Designing a minibinder against a SnoaL-like domain-containing protein

A tryptophan on one of the target's strands was the most distinctive residue of this site, lying among a histidine, leucines, prolines and a short stretch of helix. The target was a SnoaL-like domain-containing protein, and the binder was a 64-residue miniprotein. All structures and outcomes described here came from computational prediction, and none was measured.

Target sequence: MGRRGRRAAAVRARSIASSIREEVMADKKEAQNKQLVLDAFETLFNKRDYATAERFWSSAYVQHSAHIAPGREGLFELVKAAPSTLHYENQLTVAEGDYVFLHGRFSGLGLPAPWVVVDIVRVEDGVLAEHWDVIQDEATRDQSKSGKPMFGNSFPA

Starting binder sequence: QDFTEEELEQLLKFLEFLMSLMPEEDRENTVVREQYVEDDGTLVIVFYHRKTGEEITFRYPRPQ

Folding the sequences together gives this model.
């Protein structure tokens, strides 16, 4: 291995180490983002601690749900208006880059059926910056064609 | 006994949100059939769809 060959090998080794570091840091950030969003959802929807919840949501928060008014205020005012029985439960959370996907259930809405929801949140600078959702009424056993529950291991009553 | 102005405003805001999830035709055909307050202060509203005959009972505990 000549002098040129040793320099090329050293450059390649640093490049590999940099790639490994970047991958480890990305995995840590994704894990942090998942926990951040889960904590935010618990604080807002279950605890209804609006002062604490405000620190999780960006002041420039962007809402894409067709049914929620714009901004952080639109979301918080909706939750304040919801029945005191409102409860959020998460089944699965995954992260890809700055995005967090949550498969969850909202119950206690005052309606016969809970909602099964996929929420999508973009995290930016350690806060919830942007949100999308897909909402469906949770099917009972009699309503289900597949015979399997939409959420968890059992059908709603 | 009676809902305050603020409680009524919150109720109407939440009902508007729920109605926004319905197709327009269903909103136009959904009417209140019955409403009453239970002993624990929970408001109950029975909605009726005048075309399908479907009833949905909505229960709203007083805001905290």

In the starting model, the binder's first helix ran along the target from Ala81 to His67 and Trp115, while its third strand lay beside the target loops carrying Pro83 and Gly110. Each mutant was built on the best design so far, called the baseline, and compared with it. All changes were in the binder.

If tested, Phe58→Met was expected to come out behind the baseline. On the third strand, the phenylalanine had rested against the target's Gly110 and Leu111. Methionine reached only Leu111, and binder Phe14 also lost touch with target Leu78. A flat ring probably covered the exposed backbone at the glycine better than a flexible chain could.

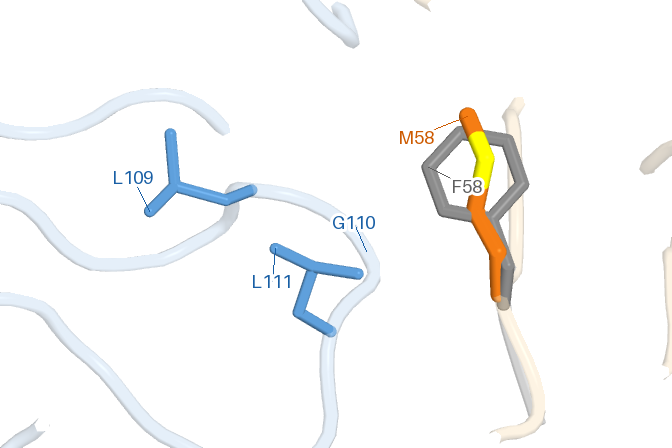
Phe58→Met beside target Leu109, Gly110 and Leu111, with the old side chain gray, the new one orange and target residues blue. In every panel, a dashed line is a polar contact in that particular model; a bond that most other predictions lack is treated as absent in the text.

Judged against the baseline, Gln10→Glu conferred greatly diminished predicted binding. The glutamine, on the first helix, had touched target Ala81, but the mutant could not be placed reliably on the target. A new negative charge may have been unwelcome near the helix bearing target Glu77, though no contacts were available to confirm this.

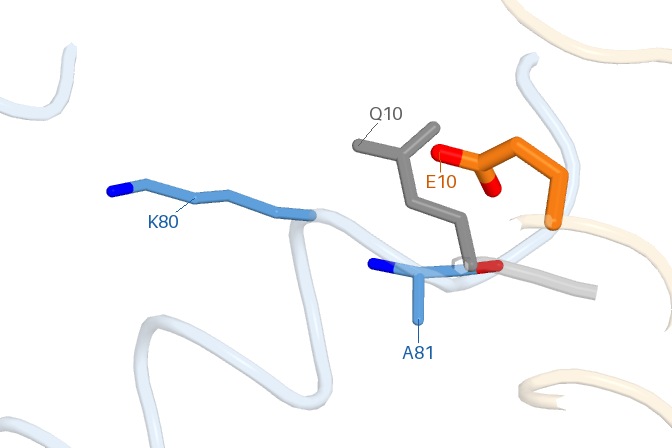
Gln10→Glu laid onto the earlier design's pose, with target Lys80 and Ala81.

Against the baseline, Phe58→Gln likely lost on binding by a wide margin. The ring that had covered target Gly110 and Leu111 gave way to a polar amide, and no trustworthy complex emerged. Since oily methionine had cost less, the position appeared to need nonpolar character as well as shape.

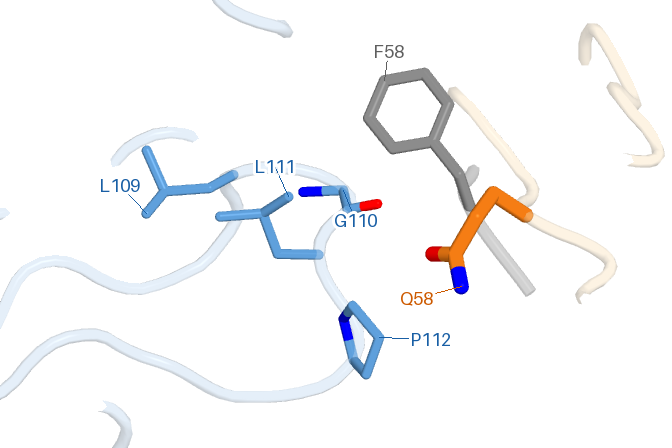
Phe58→Gln with the target loop from Leu109 to Pro112.

For binding the target, Lys13→Arg + Phe17→Trp was predicted to be detrimental. Both positions lay on the first helix. Arginine kept the salt bridge to target Glu77 but lost lysine's close fit against Glu77 and Ala81. Tryptophan still met target Leu78 and Trp115, and traded phenylalanine's contact with His67 for a hydrogen bond to its backbone. Binder Pro61 gained target Thr85, but binder Gln10 left Ala81 and binder Leu18 left Trp115. The added bulk may have shifted the helix, although neither change could be blamed individually.

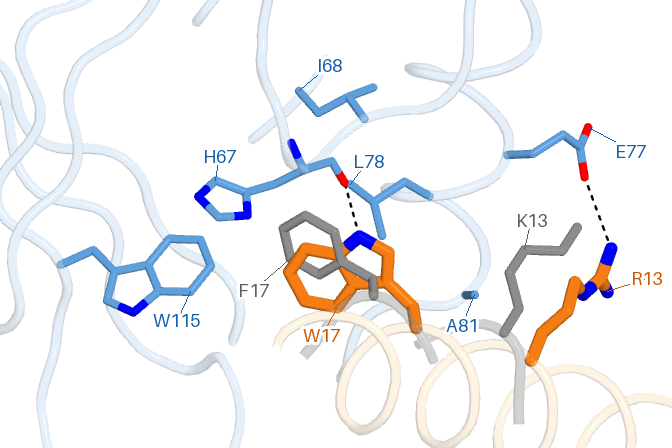
Lys13→Arg + Phe17→Trp with target His67, Glu77, Leu78, Ala81 and Trp115.

The modelled grip of the Phe58→His + Tyr60→Leu mutant was far looser than before. Phe58 had covered target Gly110 and Leu111, while Tyr60, on the same strand, had leaned on target Pro83 and hydrogen-bonded to the backbone of Ala81. The mutant had no dependable binding position. Histidine was more polar than phenylalanine and leucine lacked a hydroxyl, so either or both could have been responsible.

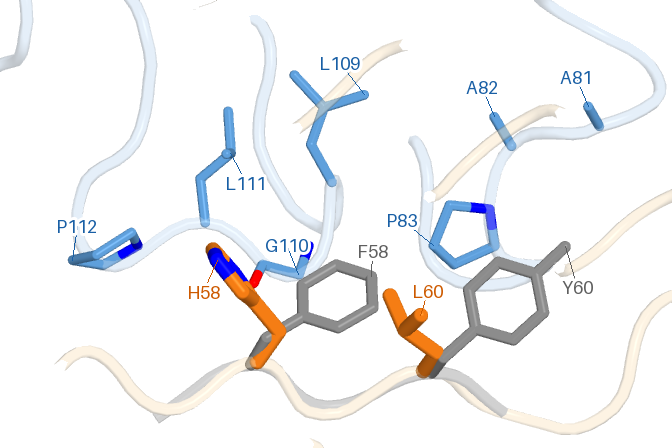
Phe58→His + Tyr60→Leu with target Ala81, Pro83, Gly110 and Leu111.

In a test, Lys13→Glu was expected to finish behind the baseline. Glutamate still lay against target Glu77 and Ala81, as lysine had, but the salt bridge with Glu77 became a close pairing of negative charges. Repulsion was the likeliest explanation.

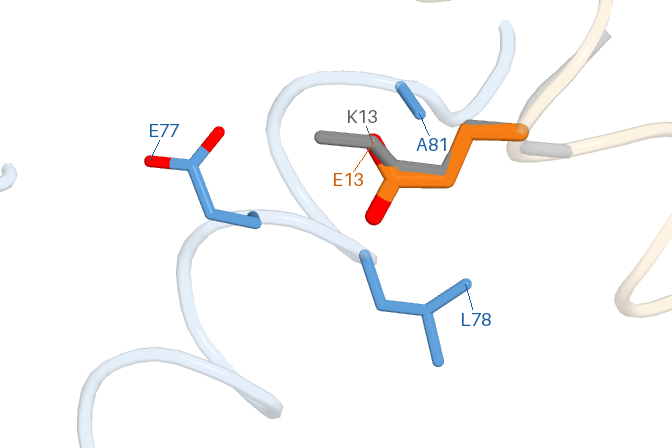
Lys13→Glu with target Glu77, Leu78 and Ala81.

Compared with the baseline, Tyr60→Val conferred diminished binding in the prediction. Valine retained the contact with target Pro83 but could not make tyrosine's hydrogen bond to the Ala81 backbone. Binder Pro61 picked up target Thr85, while binder Lys13 lost both Glu77 and Ala81, salt bridge included. The tyrosine thus seemed to help seat the helix too. The starting design remained the baseline.

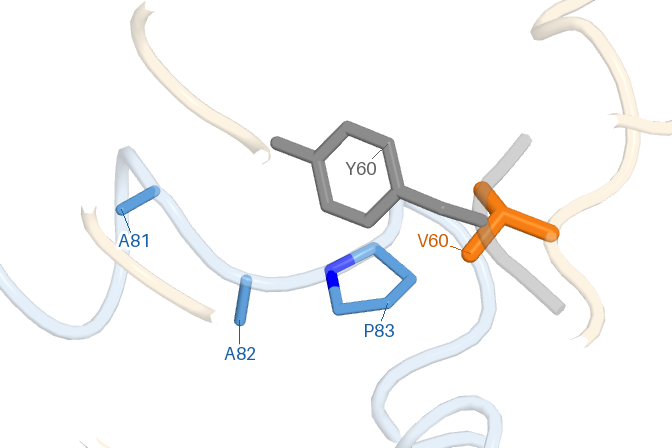
Tyr60→Val with target Ala81, Ala82 and Pro83.

Against the baseline, Phe14→Trp likely won on binding. This helix residue sat among target Leu78, Ala81, Ala82, Pro83 and Leu109. Tryptophan kept all those neighbors and added a hydrogen bond to the Leu109 backbone, although binder Lys13 no longer lay snugly against Glu77. The indole probably suited this spot because it combined a broad nonpolar face with an NH donor. This mutant became the baseline.

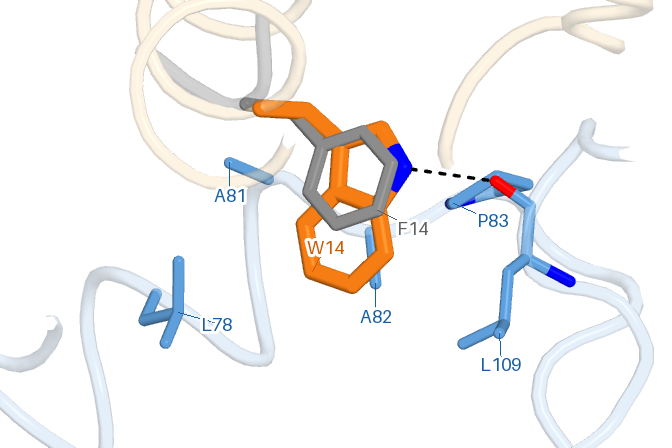
Phe14→Trp with target Leu78, Ala81, Ala82, Pro83 and Leu109.

As far as binding went, Leu21→His + Asp39→Pro was predicted to be beneficial. On the first helix, histidine met target His67 and Trp115 just as leucine had, now offering a ring to those rings. Position 39, in a loop, had no lasting target contact before or after. Elsewhere, binder Gln10 gained a hydrogen bond to the backbone of target Lys80, Lys13 settled back against Glu77, and binder Pro61 formed a main-chain hydrogen bond with target Ser84. Proline may have stiffened its loop, but the credit could not be divided. Both changes joined Trp14 in the new baseline.

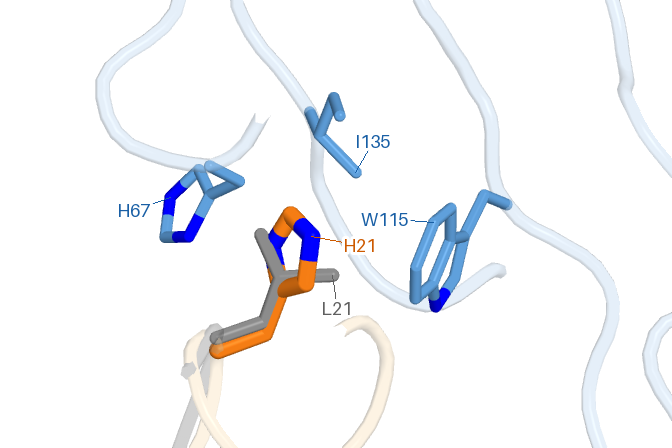
Leu21→His with target His67, Trp115 and Ile135.

The Tyr60→Met mutant's computed grip was looser than before. Like valine, methionine touched target Pro83 without bonding to the Ala81 backbone. Binder Gln10 lost its bond to Lys80, Lys13 drew away from Glu77, and Pro61 left Pro83. A longer nonpolar chain apparently could not stand in for the ring and its hydroxyl.

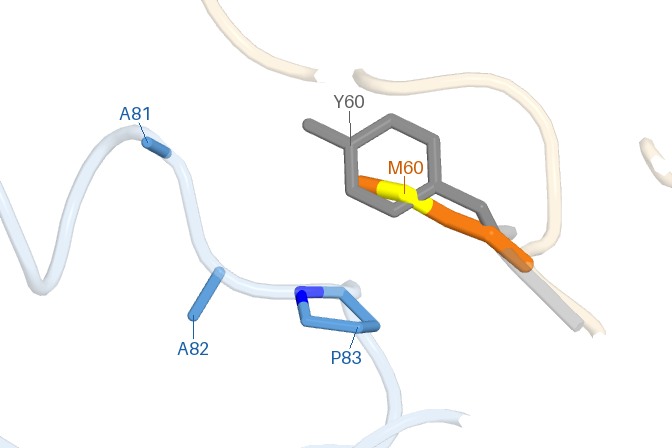
Tyr60→Met with target Ala81, Ala82 and Pro83.

If tested, Arg50→Lys was expected to come out about level with the baseline. Neither side chain made a persistent target contact from this loop, and the positive charge was preserved, which plausibly explained the tie. The change was not kept.

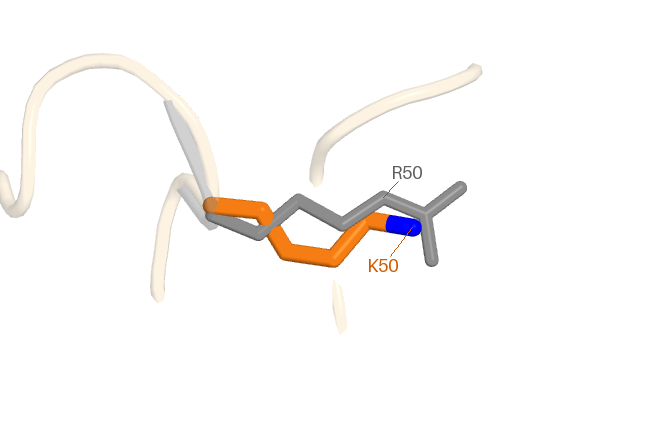
Arg50→Lys, with no target residue close enough to be drawn.

Judged against the baseline, Phe17→Tyr conferred essentially no change in predicted binding. Tyrosine occupied the same place against target His67, Leu78 and Trp115, with no hydrogen bond to the target from its hydroxyl. Binder Ser20 gained a backbone hydrogen bond with His67, while the Gln10 bond to Lys80 and a main-chain bond from binder Arg62 to Ser84 disappeared. These shifts may have roughly cancelled, and the baseline kept Phe17.

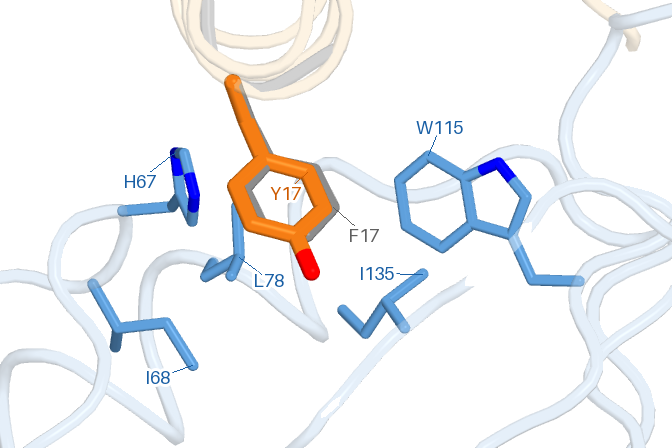
Phe17→Tyr with target His67, Leu78 and Trp115.

Against the baseline, Gln10→Lys + Phe17→Tyr likely tied on binding. Lysine lay along target Lys80 and Ala81 but gave up glutamine's hydrogen bond to the Lys80 backbone, and tyrosine again kept phenylalanine's partners. Binder Arg62 lost its main-chain bond to Ser84, and binder Pro63 left Ala81 and Ala82. Because Tyr17 alone had tied, position 10 seemed to tolerate a positive charge, in contrast to the earlier glutamate. Neither change was carried forward.

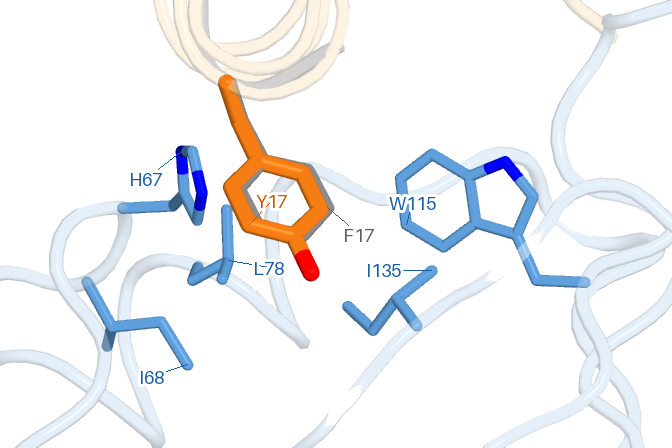
Phe17→Tyr in the double mutant, with target His67, Leu78 and Trp115.

For binding the target, Trp14→Leu + Phe58→Tyr was predicted to be severely detrimental. Trp14 had filled the space between target Leu78, Pro83 and Leu109, and Phe58 had rested on Gly110. With a smaller side chain at one and an added hydroxyl at the other, no convincing complex was found. Lost nonpolar surface and a poorly placed polar group were both plausible causes, and the pair could not be separated.

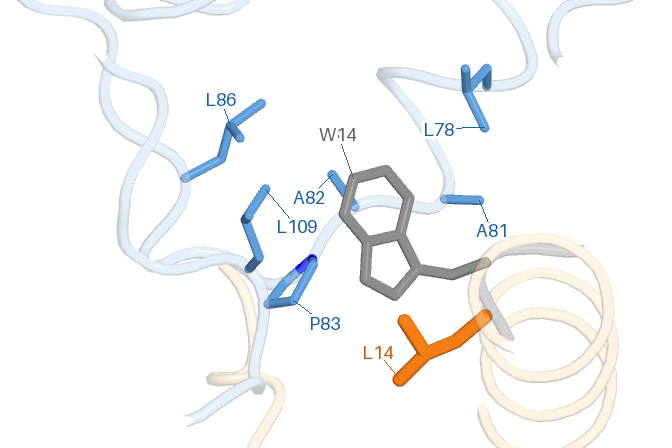
Trp14→Leu laid onto the earlier design's pose, with target Leu78, Ala81, Pro83 and Leu109.

The modelled grip of Phe58→Val + Arg62→Ile was looser than before. Where phenylalanine had covered target Gly110, valine only grazed Gly110 and Leu111. In the binder's terminal loop, isoleucine lost arginine's backbone hydrogen bonds with target Ser84. Ser20 gained a backbone bond with His67, but binder Ile56 left Pro112, and the bonds from Gln10 to Lys80 and Pro61 to Ser84 vanished. The strand and tail seemed to have loosened, through either change or both.

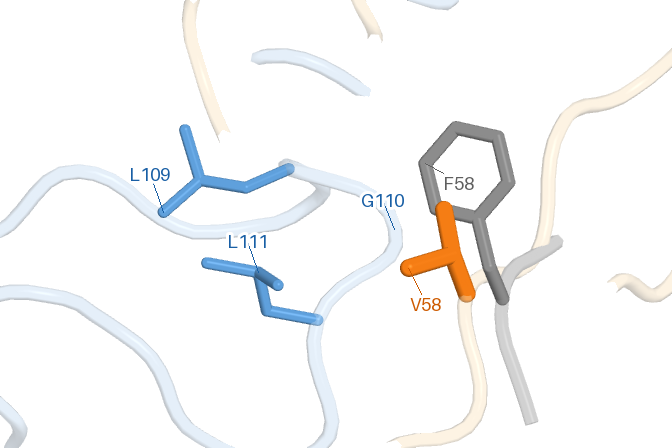
Phe58→Val with target Leu109, Gly110 and Leu111.

In a test, Trp14→Phe was expected to fall behind the baseline. Phenylalanine touched the same target residues but lacked the hydrogen bond to the Leu109 backbone, and a restored salt bridge between binder Lys13 and Glu77 did not make up the difference. This reversal supported the inference that the indole's bond mattered, and Trp14 stayed.

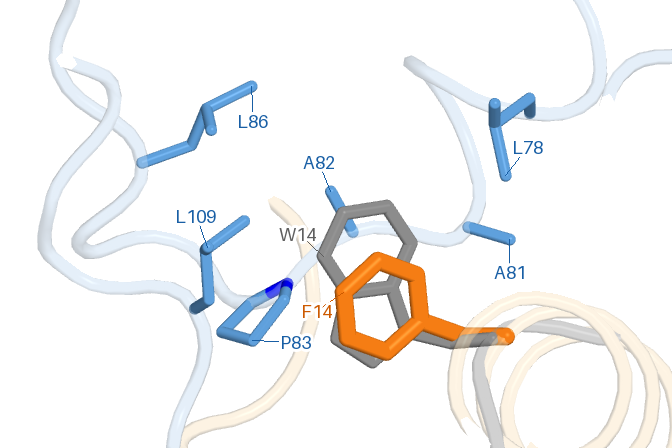
Trp14→Phe with target Leu78, Ala81, Pro83 and Leu109.

The best design overall carried Phe14→Trp + Leu21→His + Asp39→Pro. It was predicted to bind far better than the starting design, with a confidently modelled interface.

Final binder sequence: QDFTEEELEQLLKWLEFLMSHMPEEDRENTVVREQYVEPDGTLVIVFYHRKTGEEITFRYPRPQ

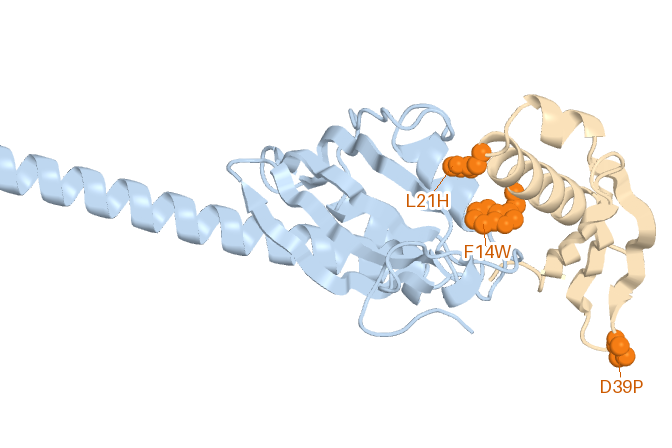
The final complex, with the target pale blue, the binder pale orange and side chains that differ from the start as orange spheres.

The predictions favored aromatic side chains over the target's nonpolar patches, especially rings that could also bond to its backbone. Binder position 14 did best with tryptophan reaching target Leu109, position 60 with tyrosine spanning Pro83 and Ala81, and position 58 with phenylalanine over Gly110. Around target His67 and Trp115, position 17 accepted phenylalanine or tyrosine, Leu18 supplied nonpolar contact, and His21 was favored in combination with Pro39. Main-chain hydrogen bonds from binder Arg59 to target Gly110, and from Pro61 and Arg62 to Ser84, completed the fit.

Along the target helix, the predictions favored lysine at position 13, facing Glu77, and glutamine or probably lysine at position 10. They argued against glutamate at either position, against smaller or more polar replacements for Phe58, and against exchanging Tyr60 for an aliphatic side chain.